Mutating an antibody Fv against an mRNA interferase

The target was an mRNA interferase from unclassified Actinomycetota, possibly just one domain of it: MGRRVTYLRGTIWGFAFEPGAAPKPALIVSNNARNQSRWPHVHVVRITTAPKQPRDTIVEIPAGEGATGRVMCDDLIPVPKAQLREQLGALSPNAMRRVDTALKLVLALG

The starting Fv, with heavy chain (HC) and light chain (LC) each numbered sequentially: VH: DVQLVESGGGLVQPGGSRKLSCSASGFTFSDYIMHWVRQAPEKGLEWVAYIDPGGGETYYADTVKGRFTISRDDPKNTLFLQMTSLRSEDTAMYYCVREVIYDVYHSEYFWGQGTTLTVSS VL: DIVMTQATSSVPVTPGESVSISCRSSKSLKDKYGYNSLYWFLQRPGQSPQLLIYRASNRASGVPDRFSGSGSGTAFTLTISRLEAEDVGVYYCMQANLYSDTFGAGTKLELK

Here is the predicted structure of the unmutated complex.
Amino acid sequence: MGRRVTYLRGTIWGFAFEPGAAPKPALIVSNNARNQSRWPHVHVVRITTAPKQPRDTIVEIPAGEGATGRVMCDDLIPVPKAQLREQLGALSPNAMRRVDTALKLVLALG
Amino acid sequence: DVQLVESGGGLVQPGGSRKLSCSASGFTFSDYIMHWVRQAPEKGLEWVAYIDPGGGETYYADTVKGRFTISRDDPKNTLFLQMTSLRSEDTAMYYCVREVIYDVYHSEYFWGQGTTLTVSS
Amino acid sequence: DIVMTQATSSVPVTPGESVSISCRSSKSLKDKYGYNSLYWFLQRPGQSPQLLIYRASNRASGVPDRFSGSGSGTAFTLTISRLEAEDVGVYYCMQANLYSDTFGAGTKLELK
């Protein structure tokens, strides 16, 4: 039941990264003050099931989370809220802390 | 339970000033858009002001721009409306309103009980 | 600012009838993705406004299917089929954009 308050940080949505392509999982990583505003975009990173060599900017999703695969924190992009499809799941606070660390690395933040 | 309780209304002279407050409980106040909406006696609804979550953006109706300031104190779960240069046309019930966005152009609105401001000589 | 116009201020009604309420905007409310930023509210006597319709045509949760919204761009209609006595009150259209909200003046439904 993906209902109540949408566009929360840590939730996963279907998004077509290429025009006409099948939707793929996108994890919202922008802050909730911006997400819960009327501003028309959120920032996401892609989740992929494709195997990847370990990197500090790639976060493996632990078993039992709301998704499977890995979070590609290098692939940070703005997406229109209007183009997000249905909510597919969410990551736990613990998994999101690992994402936070990877994003700080990508953006050179303390 | 979600509650929005307005206060600070009452009688004020034209040209005067007044600060309205809205105490919020039952939800994470800092996560939500808040509004002030007013309704003059026997009249329709008029949106007054808007403030983003975290206080980043504010917007005002043309009828109050330059005279009213919306603000929020998120640690204290309180919304404010500072009013100056009050006119008789500002006489109304003032409602504190929480907006919850579920989807694109799908918001739901949660209203307090209101506080009455009367601007009269 | 966008001006919202409800040309009819009052409509006498009888339970069981169908009623339509019109709303026009001074600018198109349709965004580039085809969504209209138009809401309908009902304010019953002595109550806070209740959301009926969002996005021009979608019923809010718990709203009976006798309420329907239609229209796009600058012209919108709320239709109440098989009107019930509890449906009396004042109906407002409202637009919401990035910068402002604007209500129409309201259309009051009154029992004959």

Everything said about binding rests on a predicted interface, so structures and outcomes alike were computed, not measured.

Round 1 introduced HC Y50L + Y109T, and the modelled interface deteriorated. HC Tyr50 in CDR-H2 had rested against target Arg38, which HC Tyr109 in CDR-H3 only grazed. The variant could not be placed reliably, so its own contacts were unknown. Aromatic rings make good partners for an arginine, and removing both may have left it poorly supported, though neither mutation could be blamed individually. The starting design remained the template.

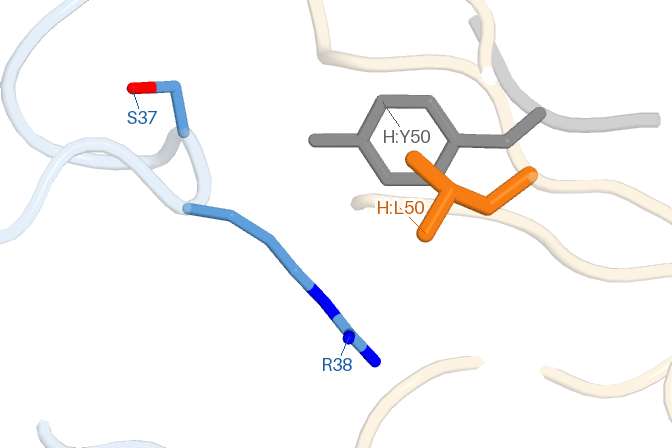
HC Y50L beside target Ser37 and Arg38, with the old side chain gray, the new one orange and target residues blue. The close-ups each come from a single predicted structure, whose polar contacts are dashed; a bond that most other predictions lack is treated as absent in the text.

With HC P53Y + LC A96I in round 2, the modelled interface also deteriorated, and the pair was dropped. HC Pro53 in CDR-H2 had sat against target Ala33 and Ser37, while LC Ala96 in CDR-L3 just brushed target Arg38. No dependable pose emerged. Tyrosine may have been too bulky for the proline's spot, but the isoleucine could also have contributed.

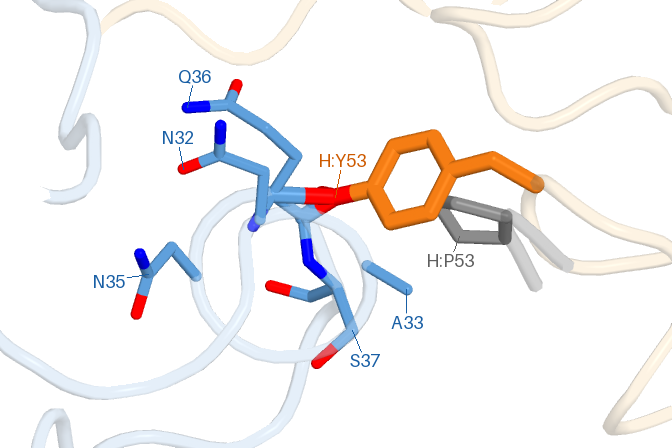
HC P53Y with target Asn32, Ala33, Asn35, Gln36 and Ser37.

Round 3 tried HC E99D + LC Y33D, which worsened the modelled interface. In the template, HC Glu99 in CDR-H3 formed a salt bridge with target Arg38, and LC Tyr33 in CDR-L1 lay across target Pro80, Ala82 and Gln83. The new binding mode was uncertain. Aspartate keeps glutamate's charge with less reach, and it is a poor substitute for a ring on an uncharged patch, so either mutation could have hurt.

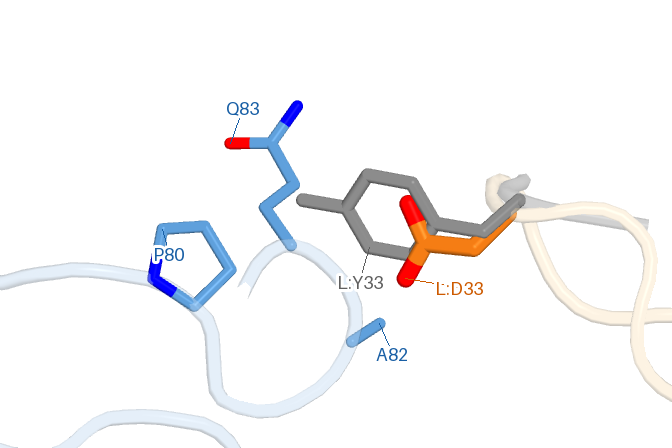
LC Y33D laid onto the template's pose, with target Pro80, Ala82 and Gln83.

Round 4 brought LC Y33F + N97R, and again the modelled interface deteriorated, leaving no trustworthy pose. Phenylalanine retained the ring that had covered target Pro80, Ala82 and Gln83, losing only the hydroxyl. LC Asn97 in CDR-L3 had made a backbone hydrogen bond to target Arg38. A second positive charge near that arginine might have been repelled, but the pair did not separate the two effects.

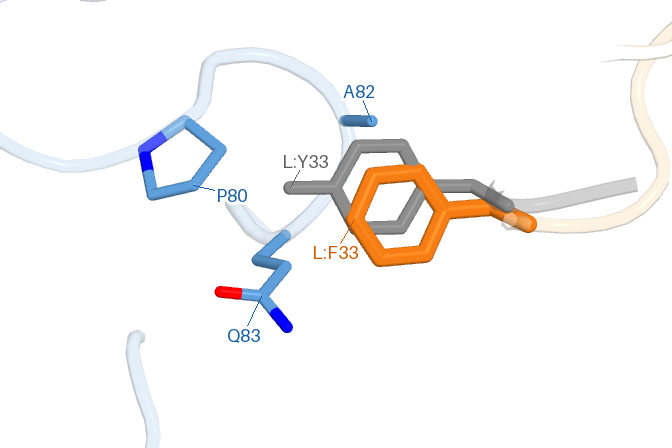
LC Y33F laid onto the template's pose, with target Pro80, Ala82 and Gln83.

LC N97S went in alone in round 5, and the modelled interface got worse. Serine could in principle have kept the backbone hydrogen bond to target Arg38, yet the complex became uncertain. Since serine adds neither bulk nor charge, repulsion could not be a general explanation at this position. The asparagine side chain may have helped hold CDR-L3 in shape, so it stayed.

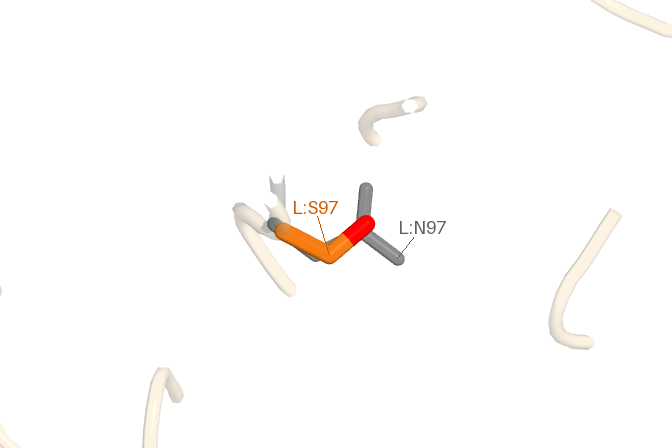
LC N97S, with no target residue close enough to be drawn.

In round 6, HC Y32D + D52R made the modelled interface deteriorate. HC Tyr32 in CDR-H1 had leaned on target Val5, and HC Asp52 in CDR-H2 had been in marginal contact with target Ser37 and Arg38. The variant's placement was unresolved. Both mutations were plausible liabilities, since one put a charge against a hydrophobic side chain and the other turned a negative charge positive beside an arginine.

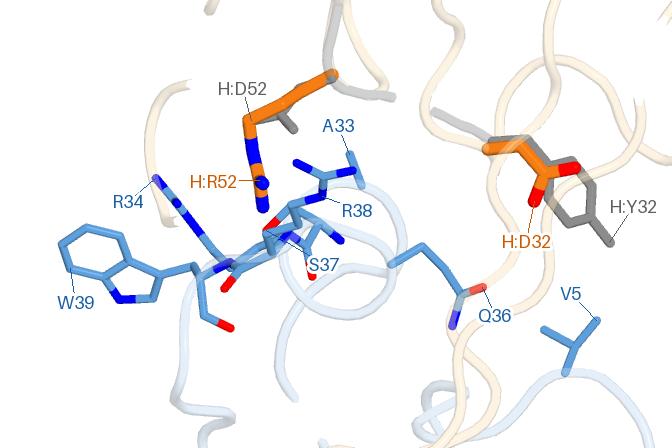
HC D52R + Y32D laid onto the template's pose, with target Val5, Ala33, Arg34, Gln36, Ser37, Arg38 and Trp39.

HC P53I + Y102H followed in round 7 and gave a poorer modelled interface, with no settled pose. HC Tyr102 in CDR-H3 had contacted target Arg4 and Val5 and made a backbone hydrogen bond to target Thr6. Histidine offered a smaller, more polar ring there. HC Pro53 had now been replaced in two unfavorable pairs, suggesting, without proving, that its compact, rigid shape suited target Ala33 and Ser37.

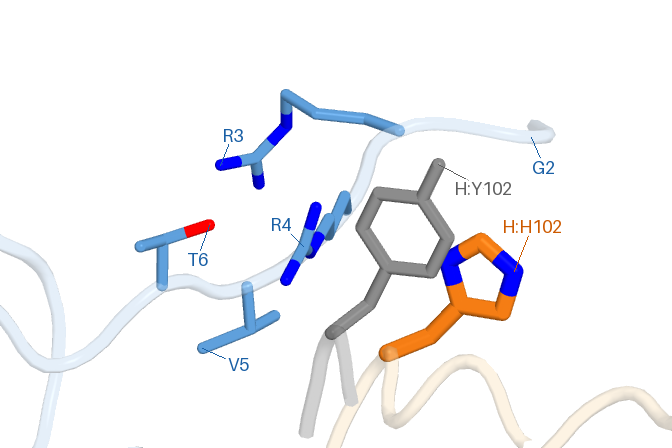
HC Y102H with target Gly2, Arg3, Arg4, Val5 and Thr6.

After LC S100T in round 8, the modelled interface held about level. This CDR-L3 residue only skimmed target Arg38, whether serine or threonine, so the extra methyl group apparently found little to do. Elsewhere, HC Val104 lost its contact with target Lys81. The mutation was not carried forward.

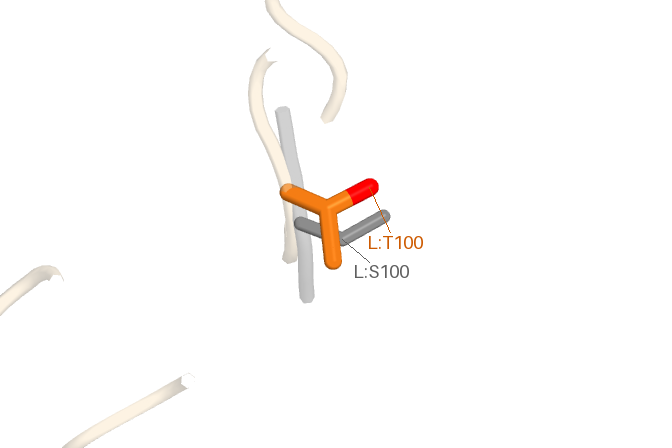
LC S100T, with no target residue near enough to appear.

Round 9 combined HC Y109K + LC D101S, and the modelled interface deteriorated. LC Asp101 in CDR-L3 had formed a salt bridge with target Arg38, which neutral serine cannot do, and lysine brought a positive charge to the edge of the same site. The variant could not be positioned with confidence, but both mutations probably made the surroundings less welcoming to an arginine.

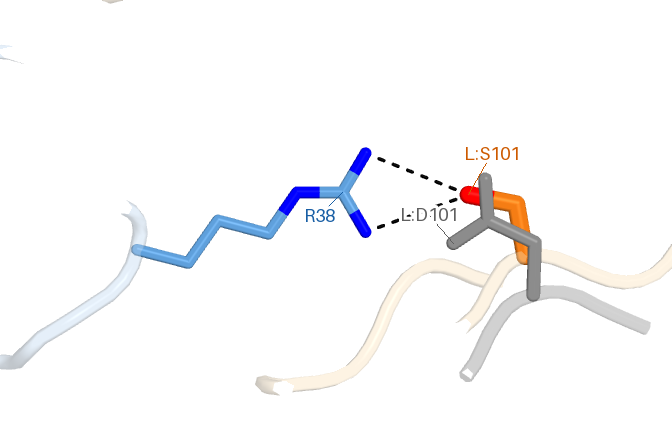
LC D101S with target Arg38.

Round 10 tested HC Y109I by itself. The modelled interface deteriorated and the pose became unreliable, although the tyrosine had hardly touched target Arg38. That faint contact did not explain the result. With threonine and lysine also appearing in poorer variants, the tyrosine may have been supporting CDR-H3 or the wall of the arginine's pocket.

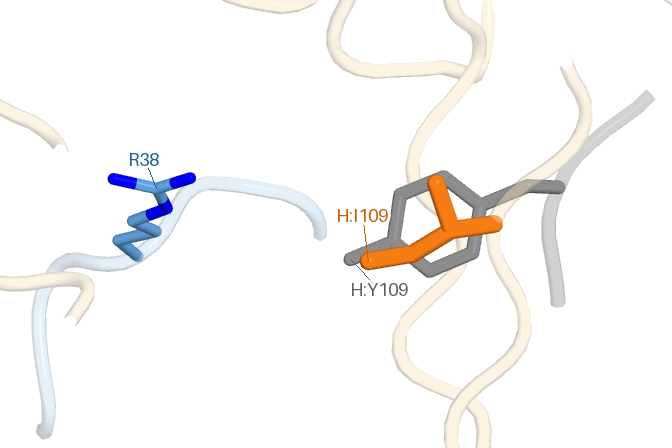
HC Y109I with target Arg38.

For HC Y102W + LC Y33L in round 11, the modelled interface declined and no clear binding mode was found. Tryptophan enlarged the ring that had sat by target Arg4 and Val5, while leucine removed the flat surface over target Pro80, Ala82 and Gln83. Crowding at one site or weaker packing at the other could have been responsible. The template was still the starting design.

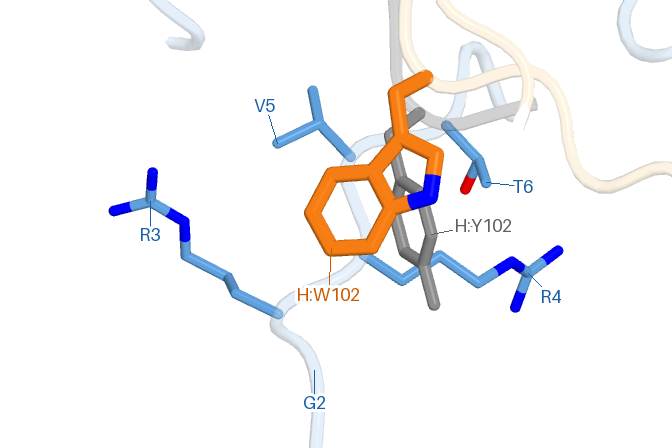
HC Y102W with target Gly2, Arg3, Arg4, Val5 and Thr6.

Round 12 introduced LC A96Y, and the modelled interface improved. Where alanine had scarcely reached target Arg38, tyrosine packed against it. A ring can lie along an arginine's aliphatic stem or interact with its flat, charged tip, which probably explained the gain. Isoleucine had brought no such benefit in round 2, although its partner mutation clouded that comparison. This variant became the template.

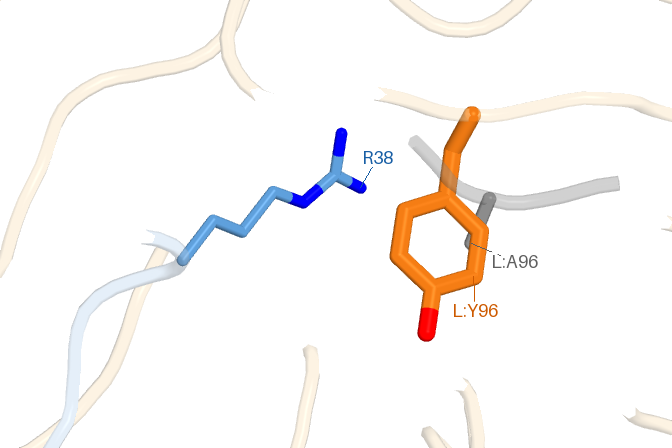
LC A96Y with target Arg38.

With HC Y102V + Y105G in round 13, the modelled interface improved greatly. In the current template HC Tyr102 packed only on target Arg4. Valine contacted target Met1 as well as Arg4, and its backbone hydrogen-bonded to the backbone of target Val5. HC Ile101 gained a backbone hydrogen bond to target Arg4, and HC Asp103 a salt bridge with target Arg85. In exchange, HC Pro53 lost target Ala33 and LC Tyr33 lost target Gln83.

HC position 105 had no consistent target contact as either tyrosine or glycine. A small, beta-branched valine and a flexible glycine may together have let CDR-H3 settle along the target's N-terminal segment, but the credit could not be divided. Both mutations entered the template.

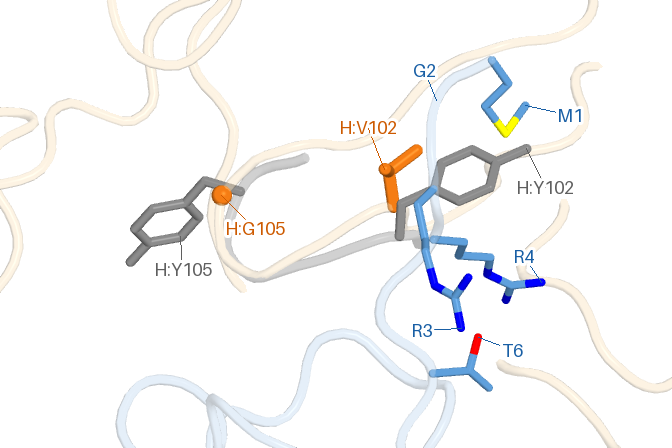
HC Y102V + Y105G with target Met1, Gly2, Arg3, Arg4 and Thr6.

Round 14 applied LC K32Q + Y96A, and the modelled interface deteriorated sharply, with no credible pose remaining. LC Lys32 in CDR-L1 had made no lasting target contact, whereas LC Tyr96 had packed against target Arg38. Given round 12, losing that ring was the likelier cause, though an indirect role for the lysine could not be excluded. The pair was discarded.

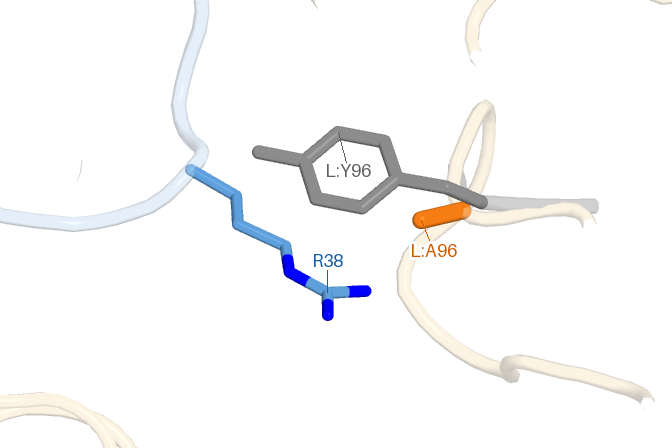
LC Y96A laid onto the template's pose, with target Arg38.

The best design overall carried HC Y102V + Y105G and LC A96Y, and its confidently predicted interface was far better than the starting one: VH: DVQLVESGGGLVQPGGSRKLSCSASGFTFSDYIMHWVRQAPEKGLEWVAYIDPGGGETYYADTVKGRFTISRDDPKNTLFLQMTSLRSEDTAMYYCVREVIVDVGHSEYFWGQGTTLTVSS VL: DIVMTQATSSVPVTPGESVSISCRSSKSLKDKYGYNSLYWFLQRPGQSPQLLIYRASNRASGVPDRFSGSGSGTAFTLTISRLEAEDVGVYYCMQYNLYSDTFGAGTKLELK

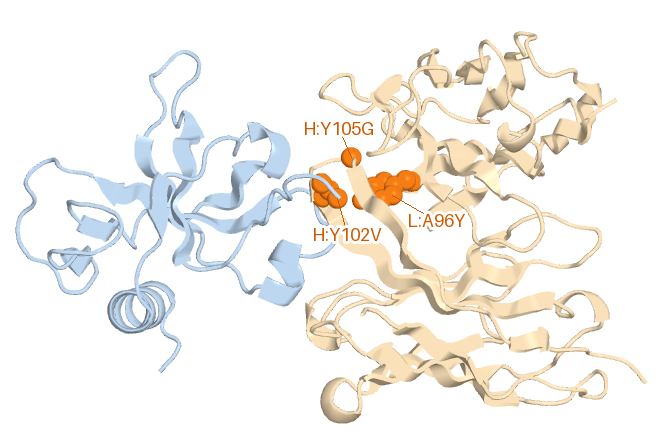
The whole final complex, with the target pale blue, the binder pale orange and side chains that differ from the start as orange spheres.

Above all, the predictions favored enclosing target Arg38 with acids and aromatic rings. In the final model, HC Glu99 and LC Asp101 supplied salt bridges, HC Tyr50 and LC Tyr96 packed against it, and HC Tyr109 hydrogen-bonded to it. LC Asn97 and Ser100 added backbone hydrogen bonds. Hydrophobic side chains covered its surroundings, with HC Ile33, Pro53 and Ile101 on target Ser37 and LC Leu98 on target Trp39.

They also favored a CDR-H3 lying close to target Met1, Arg4 and Val5, with small hydrophobic residues at HC 100 and 102, backbone hydrogen bonds from HC 101 and 102, and glycine at HC 105. HC Tyr32 hydrogen-bonded to target Arg4, an acid at HC 103 paired with target Arg85, and HC Val104 and LC Tyr33 covered target Ala82.

The predictions most clearly disfavored replacing LC Asn97 with serine or HC Tyr109 with isoleucine, each tested alone. Paired mutations gave weaker grounds to avoid positive charges near target Arg38, shortening or removing its acidic partners, stripping away its aromatic neighbors, adding bulk at HC 53 or 102, and replacing LC Tyr33.